Scientist: The target is Aminoglycoside N(6')-acetyltransferase type 1, and the binder is a nanobody.
Target sequence: MRPARDHELGQVASLRWHWVHDQPYGGANLPNHDDYVTAAAAWARTHGDSHVAFVARSSGSAIGMAWLALLERVPAPDRMQRLNGDLQSCYVLREFRGRGVGSRLVAAVLQEARRRGCEHVTVHASPLSVPMYERAGFEHNPELLWSVTDGP
Parent sequence, numbered sequentially along the chain: QVQLQESGGGLVQAGGSLRVSCAASGRKLSSYAMAWFRQAPGKEREFLAAMAIAGDKFYGDSVRGRFTISRDYAKNSVDLQLDGLRPEDTAVYYCAASRSVDEPRRPEKYAYWGQGTQVTVSS

A model of the two together, with the target as the first chain:
Amino acid sequence: MRPARDHELGQVASLRWHWVHDQPYGGANLPNHDDYVTAAAAWARTHGDSHVAFVARSSGSAIGMAWLALLERVPAPDRMQRLNGDLQSCYVLREFRGRGVGSRLVAAVLQEARRRGCEHVTVHASPLSVPMYERAGFEHNPELLWSVTDGP
Amino acid sequence: QVQLQESGGGLVQAGGSLRVSCAASGRKLSSYAMAWFRQAPGKEREFLAAMAIAGDKFYGDSVRGRFTISRDYAKNSVDLQLDGLRPEDTAVYYCAASRSVDEPRRPEKYAYWGQGTQVTVSS
């Protein structure tokens, strides 16, 4: 597993569209596949400094993806350049699940985060995916809090 | 349960072009890897092109640079543009679909097949 190249960002976007489109309550007011893929791939090409895509392949086909978001932190007295990572999705096509692809994508995200000097990486995991992240070295931290800011 | 139907075959002179189309019903093509094969009498099915679920394209060596696969989600169809046709391209052209694309060149990996459309290239 490795960071996706620019010519692979269309496949990465398509995988995210399939993930969203396959949800039981998905579909209403979602853009069609080609419009989304075009827009999301274009967005990704201009956001390489803040968002890194990863792709997993089997026999030349893209079968899984993950995203690493990068956030600069306010300088501390002992460190002027600070960076955090956020793992923003990990998706594997249904027919390829149960083969360790997701774990290898997470490992690739963490390796890239280390290479870039991230102090930590966060993830908002589904309950079913929590054990995979724990095996990859994620820990529960009760000092990390969040607040809902969505409107009504 | 996806049903596939090819169209657009016919007679064309050597050097000409033709577009064959595969319309799907019963299921959306977005859930399938799609492929085109052809078969001439007395020969095994030959892989021509495939498109994986996420959009990766694959071509057979004999047709690379001449044939182009494309997909239209609005029409629920996959097309094969045939350019620079030669008499040896004469065959029945088949559309196929699979939920997996592990080995896109192997016909046994595809669970769903159309009836075929005849393409004949004259000298």
């Amino acid at each position: 597993m490795r960071p996706a190249r620019d010519h692979e960002l269309g496949q990465v976007a398509s995988l995210r569209w399939h993930w969203v489109h396959d949800q039981p309550y998905g579909g209403a007011n979602l853009p069609n596949h080609d419009d989304y893929v075009t827009a999301a791939a274009a967005w990704a090409r201009t956001h390489g400094d803040s968002h890194v895509a990863f792709v997993a392949r089997s026999s030349g086909s893209a079968i899984g993806m993950a995203w690493l978001a990068l956030l600069e932190r306010v300088p501390a007295p002992d460190r002027m350049q600070r960076l955090n990572g956020d793992l923003q999705s990990c998706y594997v096509l249904r027919e390829f699940r149960g083969r360790g692809v997701g774990s290898r994508l997470v490992a690739a995200v963490l390796q890239e985060a280390r290479r870039r000097g991230c102090e930590h990486v966060t993830v908002h995991a589904s309950p079913l995916s929590v054990p995979m992240y724990e095996r990859a070295g994620f820990e529960h931290n009760p000092e990390l809090l969040w607040s809902v800011t969505d409107g009504p | 349960q996806v049903q596939l139907q090819e169209s657009g075959g016919g007679l064309v002179q050597a050097g000409g072009s033709l577009r064959v189309s595969c319309a799907a019903s019963g299921r959306k093509l977005s859930s399938y890897a799609m492929a085109w094969f052809r078969q001439a009498p007395g020969k095994e099915r030959e892989f021509l092109a495939a498109m994986a679920i996420a959009g990766d394209k694959f071509y057979g060596d004999s047709v690379r640079g001449r044939f182009t696969i494309s997909r239209d989600y609005a029409k629920n169809s996959v097309d094969l543009q045939l350019d620079g046709l030669r008499p040896e391209d004469t065959a029945v052209y088949y559309c196929a679909a699979s939920r997996s694309v592990d080995e896109p060149r192997r016909p046994e990996k595809y669970a769903y097949w159309g009836q075929g459309t005849q393409v004949t290239v004259s000298s």
Structures and effects on binding here are all computed, inferred from how a structure prediction model scores the interface, and none is measured. In round one, p.Ile53Val and p.Asp56Ser go into CDR2 together. How do they fare?

Colleague: The pair is predicted to be strongly damaging, so the parent sequence stays. Ile53 packs against the target's His18 and Leu93. Asp56 does more: it forms a salt bridge with the target's Arg57, hydrogen-bonds to Gln11 and to the backbone of Ala62, and packs on Ser61. The model finds no reliable placement for the variant, so its new contacts can't be read. Serine has no charge to offer Arg57, which may matter most, but the round doesn't separate the two changes.

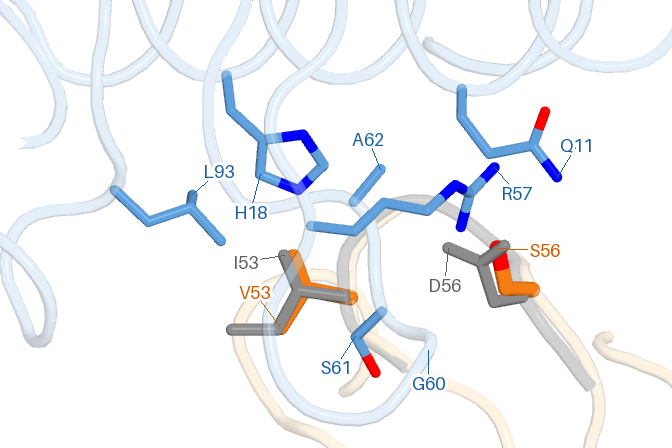
Close-up of p.Asp56Ser and p.Ile53Val laid onto the earlier design's pose, with old side chains gray, new ones orange and target residues, including Gln11, His18, Arg57 and Leu93, blue. Throughout, dashed lines are the polar contacts of just the one model drawn; the text counts only contacts that most of the models share.

Scientist: Round two makes one change in CDR1, p.Ser31Asp. What does it do?

Colleague: It is predicted to be neutral, and the parent sequence is kept. Neither Ser31 nor Asp31 holds a steady contact with the target, which probably explains the small effect. Elsewhere, the binder's Asp102 loses its salt bridge with the target's Arg99, with no clear cost.

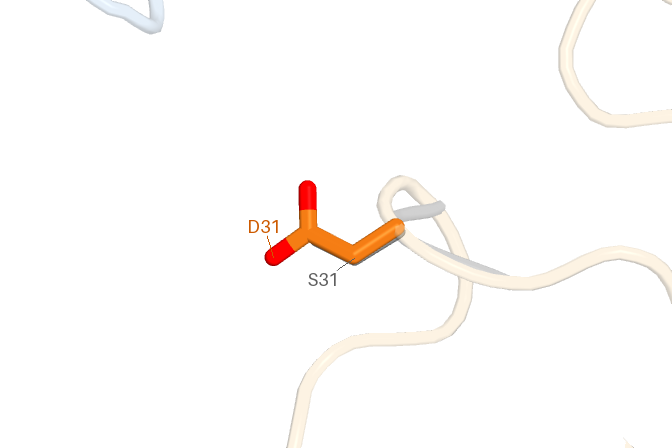
Close-up of p.Ser31Asp, where no target residue is close enough to be drawn.

Scientist: Round three combines p.Gly55Thr and p.Asp56Tyr in CDR2 with p.Val101Thr in CDR3. Does that help or hurt?

Colleague: It ranks far worse and is dropped. Gly55 and Val101 make only marginal contacts in the parent sequence, near Gln11 and near Ser61 and Phe96 respectively. Asp56 has much more to lose, and tyrosine can't replace its negative charge beside Arg57. That is the likeliest reason, though all three changes arrive together and the variant has no dependable pose.

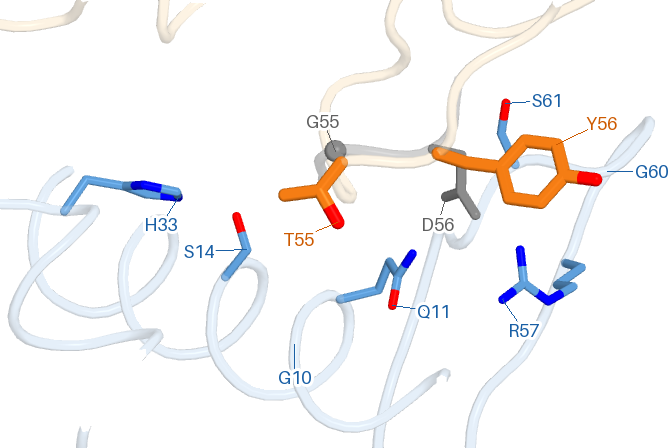
Close-up of p.Asp56Tyr and p.Gly55Thr laid onto the earlier design's pose, with target residues including Gln11, Arg57 and Ser61.

Scientist: Round four changes position 56 alone, p.Asp56His. What is the prediction?

Colleague: Predicted binding is far weaker, and the parent sequence stands. With nothing else altered, the loss belongs to this position. Histidine is polar but lacks aspartate's negative charge, so it probably can't replace the salt bridge to the target's Arg57. Again the model offers no trustworthy pose for the variant.

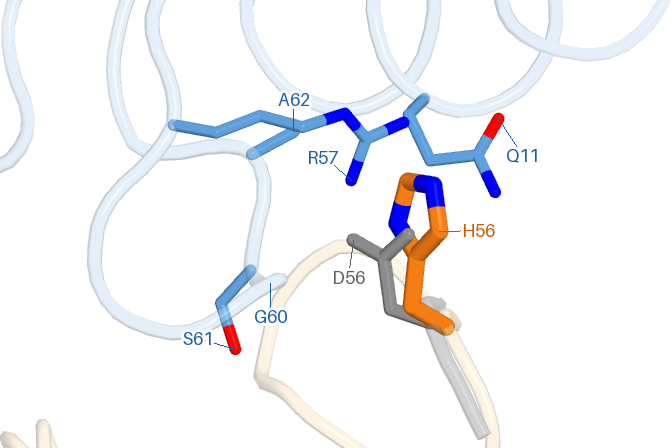
Close-up of p.Asp56His laid onto the earlier design's pose, with the target's Gln11, Arg57, Gly60, Ser61 and Ala62.

Scientist: Round five is p.Phe58His, at the end of CDR2. How does it rank?

Colleague: About level with the parent sequence, so it isn't carried forward. Phe58 packs on the target's Gly60 and Ser61. His58 still packs on Gly60 and hydrogen-bonds to Ser61. One polar contact seems to make up for some lost packing, and both side chains are aromatic.

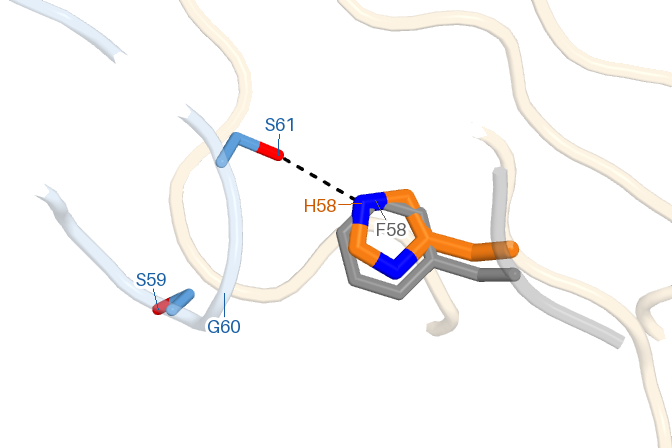
Close-up of p.Phe58His, with the target's Ser59, Gly60 and Ser61.

Scientist: Round six pairs p.Ala52Val with p.Phe58Leu, both in CDR2. What happens?

Colleague: The pair is expected to hurt badly, and the parent sequence remains. Ala52 only grazes the target's Ser61, whereas Phe58 packs on Gly60 and Ser61. Leucine is greasy but not aromatic, so it may suit this spot less well. The variant's pose is unreliable, and this round can't say which change is responsible.

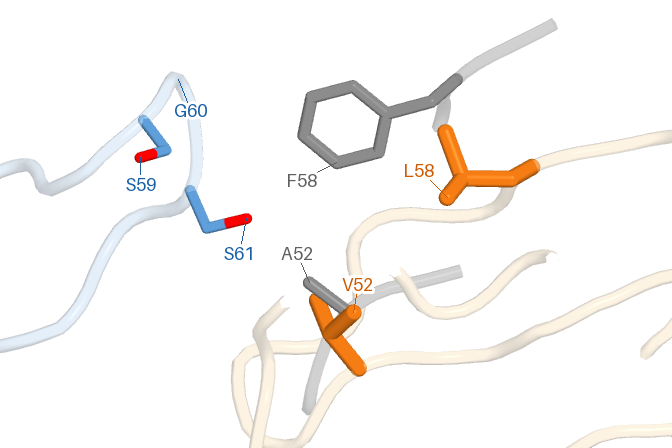
Close-up of p.Phe58Leu and p.Ala52Val, with the target's Ser59, Gly60 and Ser61.

Scientist: Round seven has p.Ser30Val and p.Met34Ser in CDR1 and p.Lys109Arg in CDR3. What is the outcome?

Colleague: The trio ranks far better, and all three changes enter the new parent sequence. Ser30 packs on the target's Trp17, and its backbone hydrogen-bonds to His18. Val30 keeps both contacts and also packs on His18 and His33. Framework residue Tyr73 now reaches Trp17 and Asn32, although the binder's Asp72 sits near the target's Asp34, a like charge. Positions 34 and 109 touch nothing steadily before or after. Valine's greater hydrophobicity is a plausible reason for the gain, but the other two changes haven't been tested apart.

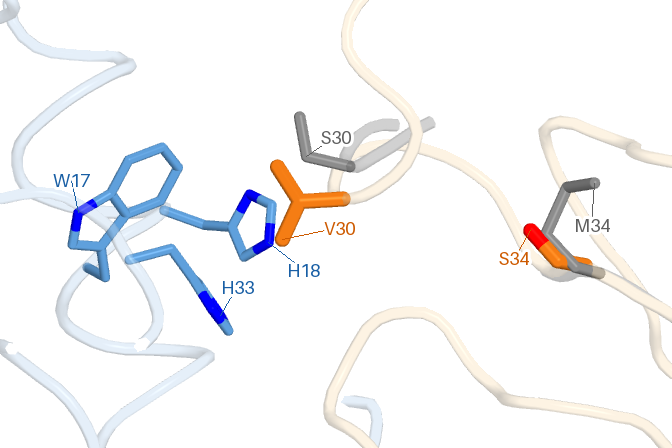
Close-up of p.Ser30Val and p.Met34Ser, with the target's Trp17, His18 and His33.

Scientist: Round eight joins p.Ala54Gly in CDR2 with p.Asp102Lys in CDR3. Is that tolerated?

Colleague: No, it is predicted to be severely deleterious, and the parent sequence holds. Ala54 packs on the target's Gln11, Leu15 and Ala62, and Asp102 packs on Phe96. Glycine gives up the small side chain, while lysine reverses a charge. Either could contribute, but no confident pose emerges and the two can't be separated.

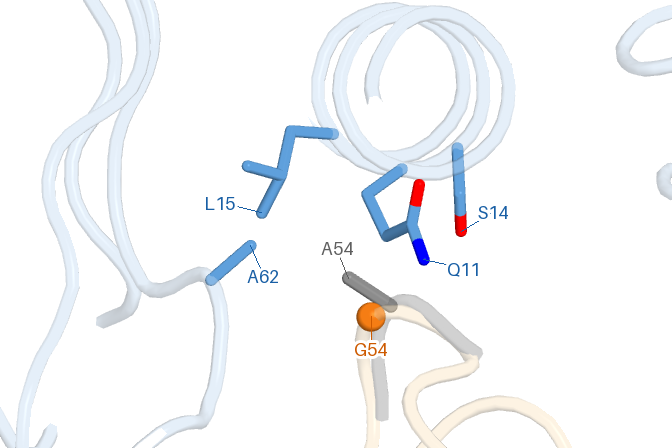
Close-up of p.Ala54Gly laid onto the earlier design's pose, with the target's Gln11, Ser14, Leu15 and Ala62.

Scientist: Round nine brings p.Val30Asp in CDR1, p.Phe58His in CDR2 and p.Arg99Glu in CDR3. Where does it land?

Colleague: It ranks worse, so none of it is kept. Asp30 retains Trp17 and the backbone hydrogen bond to His18, but loses the packing on His18 and His33. His58 again packs on Gly60 and bonds to Ser61. Glu99 packs on the target's Glu95 despite the matching charge. Tyr73 loses Asn32 and a backbone hydrogen bond to Asp34. A charged side chain against Trp17 is one likely problem, but the blame can't be assigned from this round.

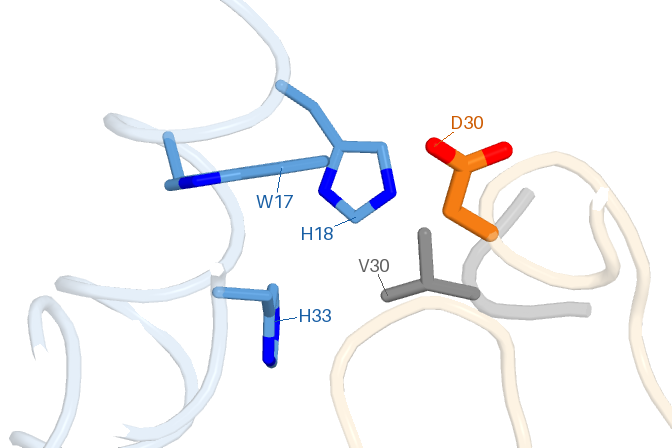
Close-up of p.Val30Asp, with the target's Trp17, His18 and His33.

Scientist: Round ten returns to p.Ser31Asp, now beside Val30. Does the new setting matter?

Colleague: It appears to: the change is predicted to be beneficial and joins the parent sequence. The contacts hardly explain it. Both Ser31 and Asp31 only brush the target's His18, and Val30 even loses its packing there. An acidic side chain near a histidine may be favorable, but that is a tentative reading.

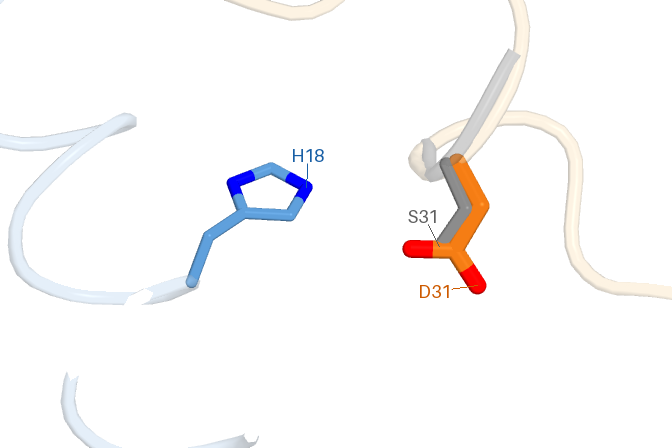
Close-up of p.Ser31Asp, with the target's His18.

Scientist: Round eleven sets p.Ala52Leu and p.Asp56Asn in CDR2 alongside p.Ser100Arg in CDR3. What follows?

Colleague: Predicted binding is much weaker, and the parent sequence is unchanged. Ala52 and Ser100 have only slight contacts, with Ser61 and Phe96. Asparagine is close to aspartate in size but uncharged, so losing the salt bridge to Arg57 is again a likely cause. The larger side chains at 52 and 100 could also contribute, and the pose is too uncertain to tell.

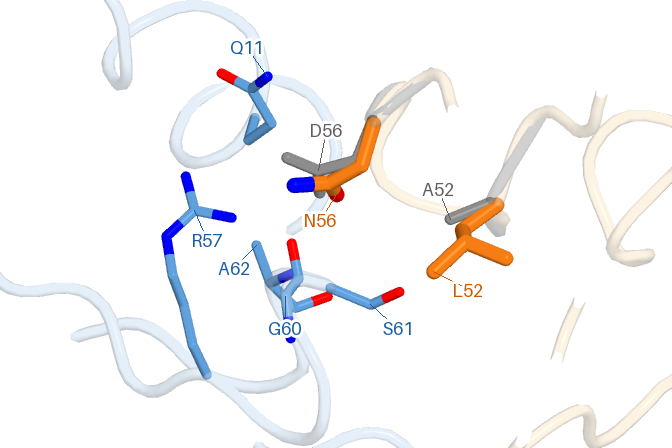
Close-up of p.Asp56Asn and p.Ala52Leu laid onto the earlier design's pose, with target residues including Gln11, Arg57 and Ser61.

Scientist: Round twelve tries p.Ala52Met by itself. Any effect?

Colleague: It is predicted to be tolerated, with no real gain, so it isn't adopted. Met52 packs on the target's Ser61, which Ala52 merely grazes, but Asp102 loses its packing on Phe96. The two shifts may roughly cancel.

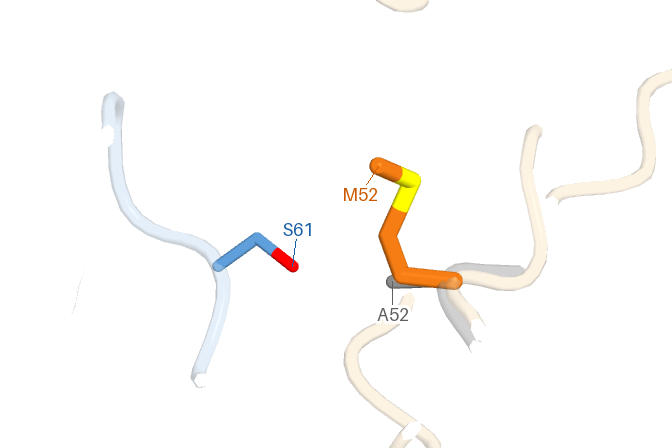
Close-up of p.Ala52Met, with the target's Ser61.

Scientist: Round thirteen couples p.Ala52Met with p.Val30Asp. How does the pair do?

Colleague: It is predicted to be highly damaging, and the parent sequence stays. Met52 alone is neutral, so suspicion falls on Asp30, which loses Val30's packing on His33 while keeping Trp17 and the backbone bond to His18. Ala54 also loses Gln11, and Tyr73 swaps Asn32 for a hydrogen bond to His33. A charge probably suits this largely aromatic patch less well than valine.

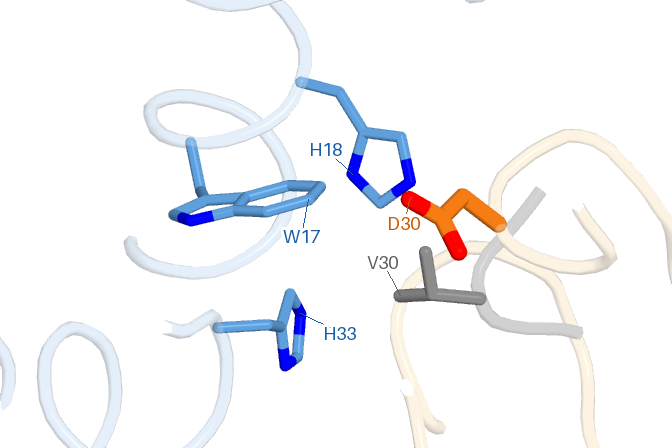
Close-up of p.Val30Asp, with the target's Trp17, His18 and His33.

Scientist: Round fourteen isolates p.Phe58Leu. What does it show?

Colleague: It ranks far worse and is rejected. Phe58 packs on the target's Gly60, and Leu58 keeps no steady contact at all. Since histidine alone is neutral here, an aromatic ring seems to be what counts. Leucine could therefore account for much of the loss in round six.

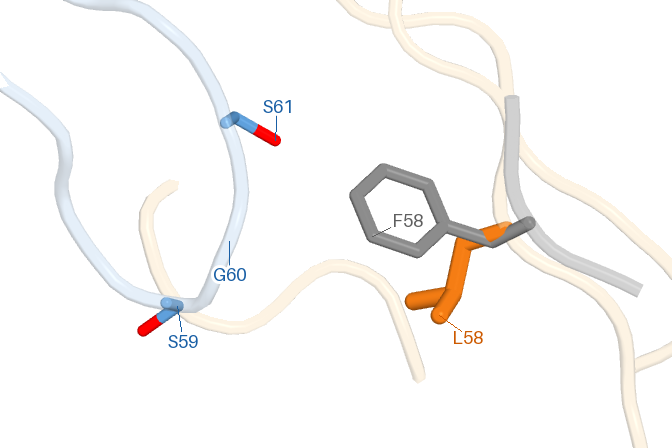
Close-up of p.Phe58Leu, with the target's Ser59, Gly60 and Ser61.

Scientist: Round fifteen changes two CDR3 residues, p.Arg99Glu and p.Asp102Ala. What is the call?

Colleague: The pair is predicted to be advantageous, and both changes are carried forward. The binder's Arg99 has no steady contact, and Glu99 only skims the target's Glu95. Ala102 gives up packing on Phe96 and also lies near Glu95. Val101 gains a backbone hydrogen bond to Glu95, while Ala54 loses Ala62. That new bond may help, but the contacts don't settle why the pair improves or which change matters.

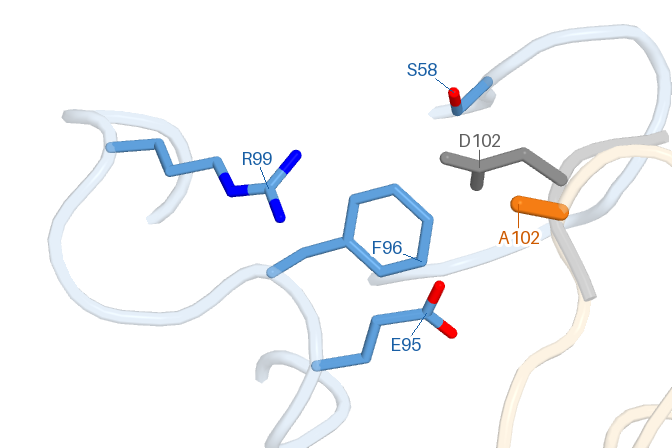
Close-up of p.Asp102Ala, with the target's Ser58, Glu95, Phe96 and Arg99.

Scientist: Which design is best overall, then?

Colleague: The one from round fifteen, which ranks far better than the starting nanobody. It carries p.Ser30Val, p.Ser31Asp, p.Met34Ser, p.Arg99Glu, p.Asp102Ala and p.Lys109Arg.
Final sequence: QVQLQESGGGLVQAGGSLRVSCAASGRKLVDYASAWFRQAPGKEREFLAAMAIAGDKFYGDSVRGRFTISRDYAKNSVDLQLDGLRPEDTAVYYCAASESVAEPRRPERYAYWGQGTQVTVSS

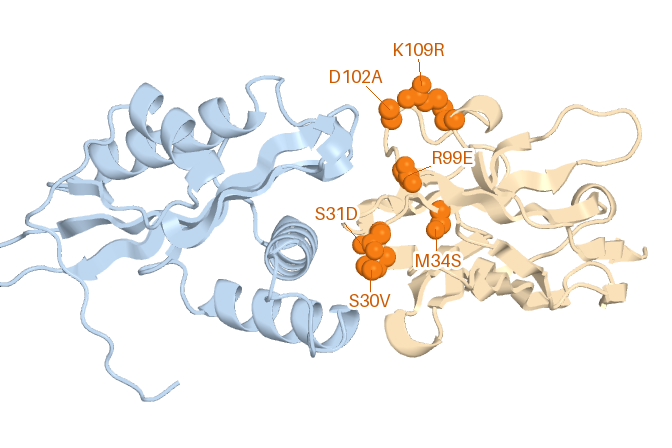
The whole final complex, with the target pale blue, the binder pale orange and the side chains that differ from the start shown as orange spheres.

Scientist: What does this target want from a binder?

Colleague: The predictions most clearly favor an acidic residue at 56, facing the target's Arg57, Gln11 and Ala62. Histidine alone fails there, and serine, tyrosine and asparagine fail in combinations. Position 58 favors an aromatic side chain over Gly60: phenylalanine or histidine, not leucine.

At 30, a small hydrophobic residue such as valine looks best against Trp17 and His33, and aspartate is best avoided. Nearby, Tyr73 adds contacts with Trp17, Asn32 and His33. Aspartate at 31 is neutral beside Ser30 but helpful beside Val30, and in the final model it hydrogen-bonds to His18.

Ile53, packed on His18 and Leu93, and Ala54, packed on Gln11 and Leu15, are sensible to keep, though their replacements were only tested alongside other changes. Position 52 tolerates methionine without benefit. In CDR3, glutamate at 99 with alanine at 102 is favored as a pair, while lysine at 102 is doubtful because it was tested only with p.Ala54Gly.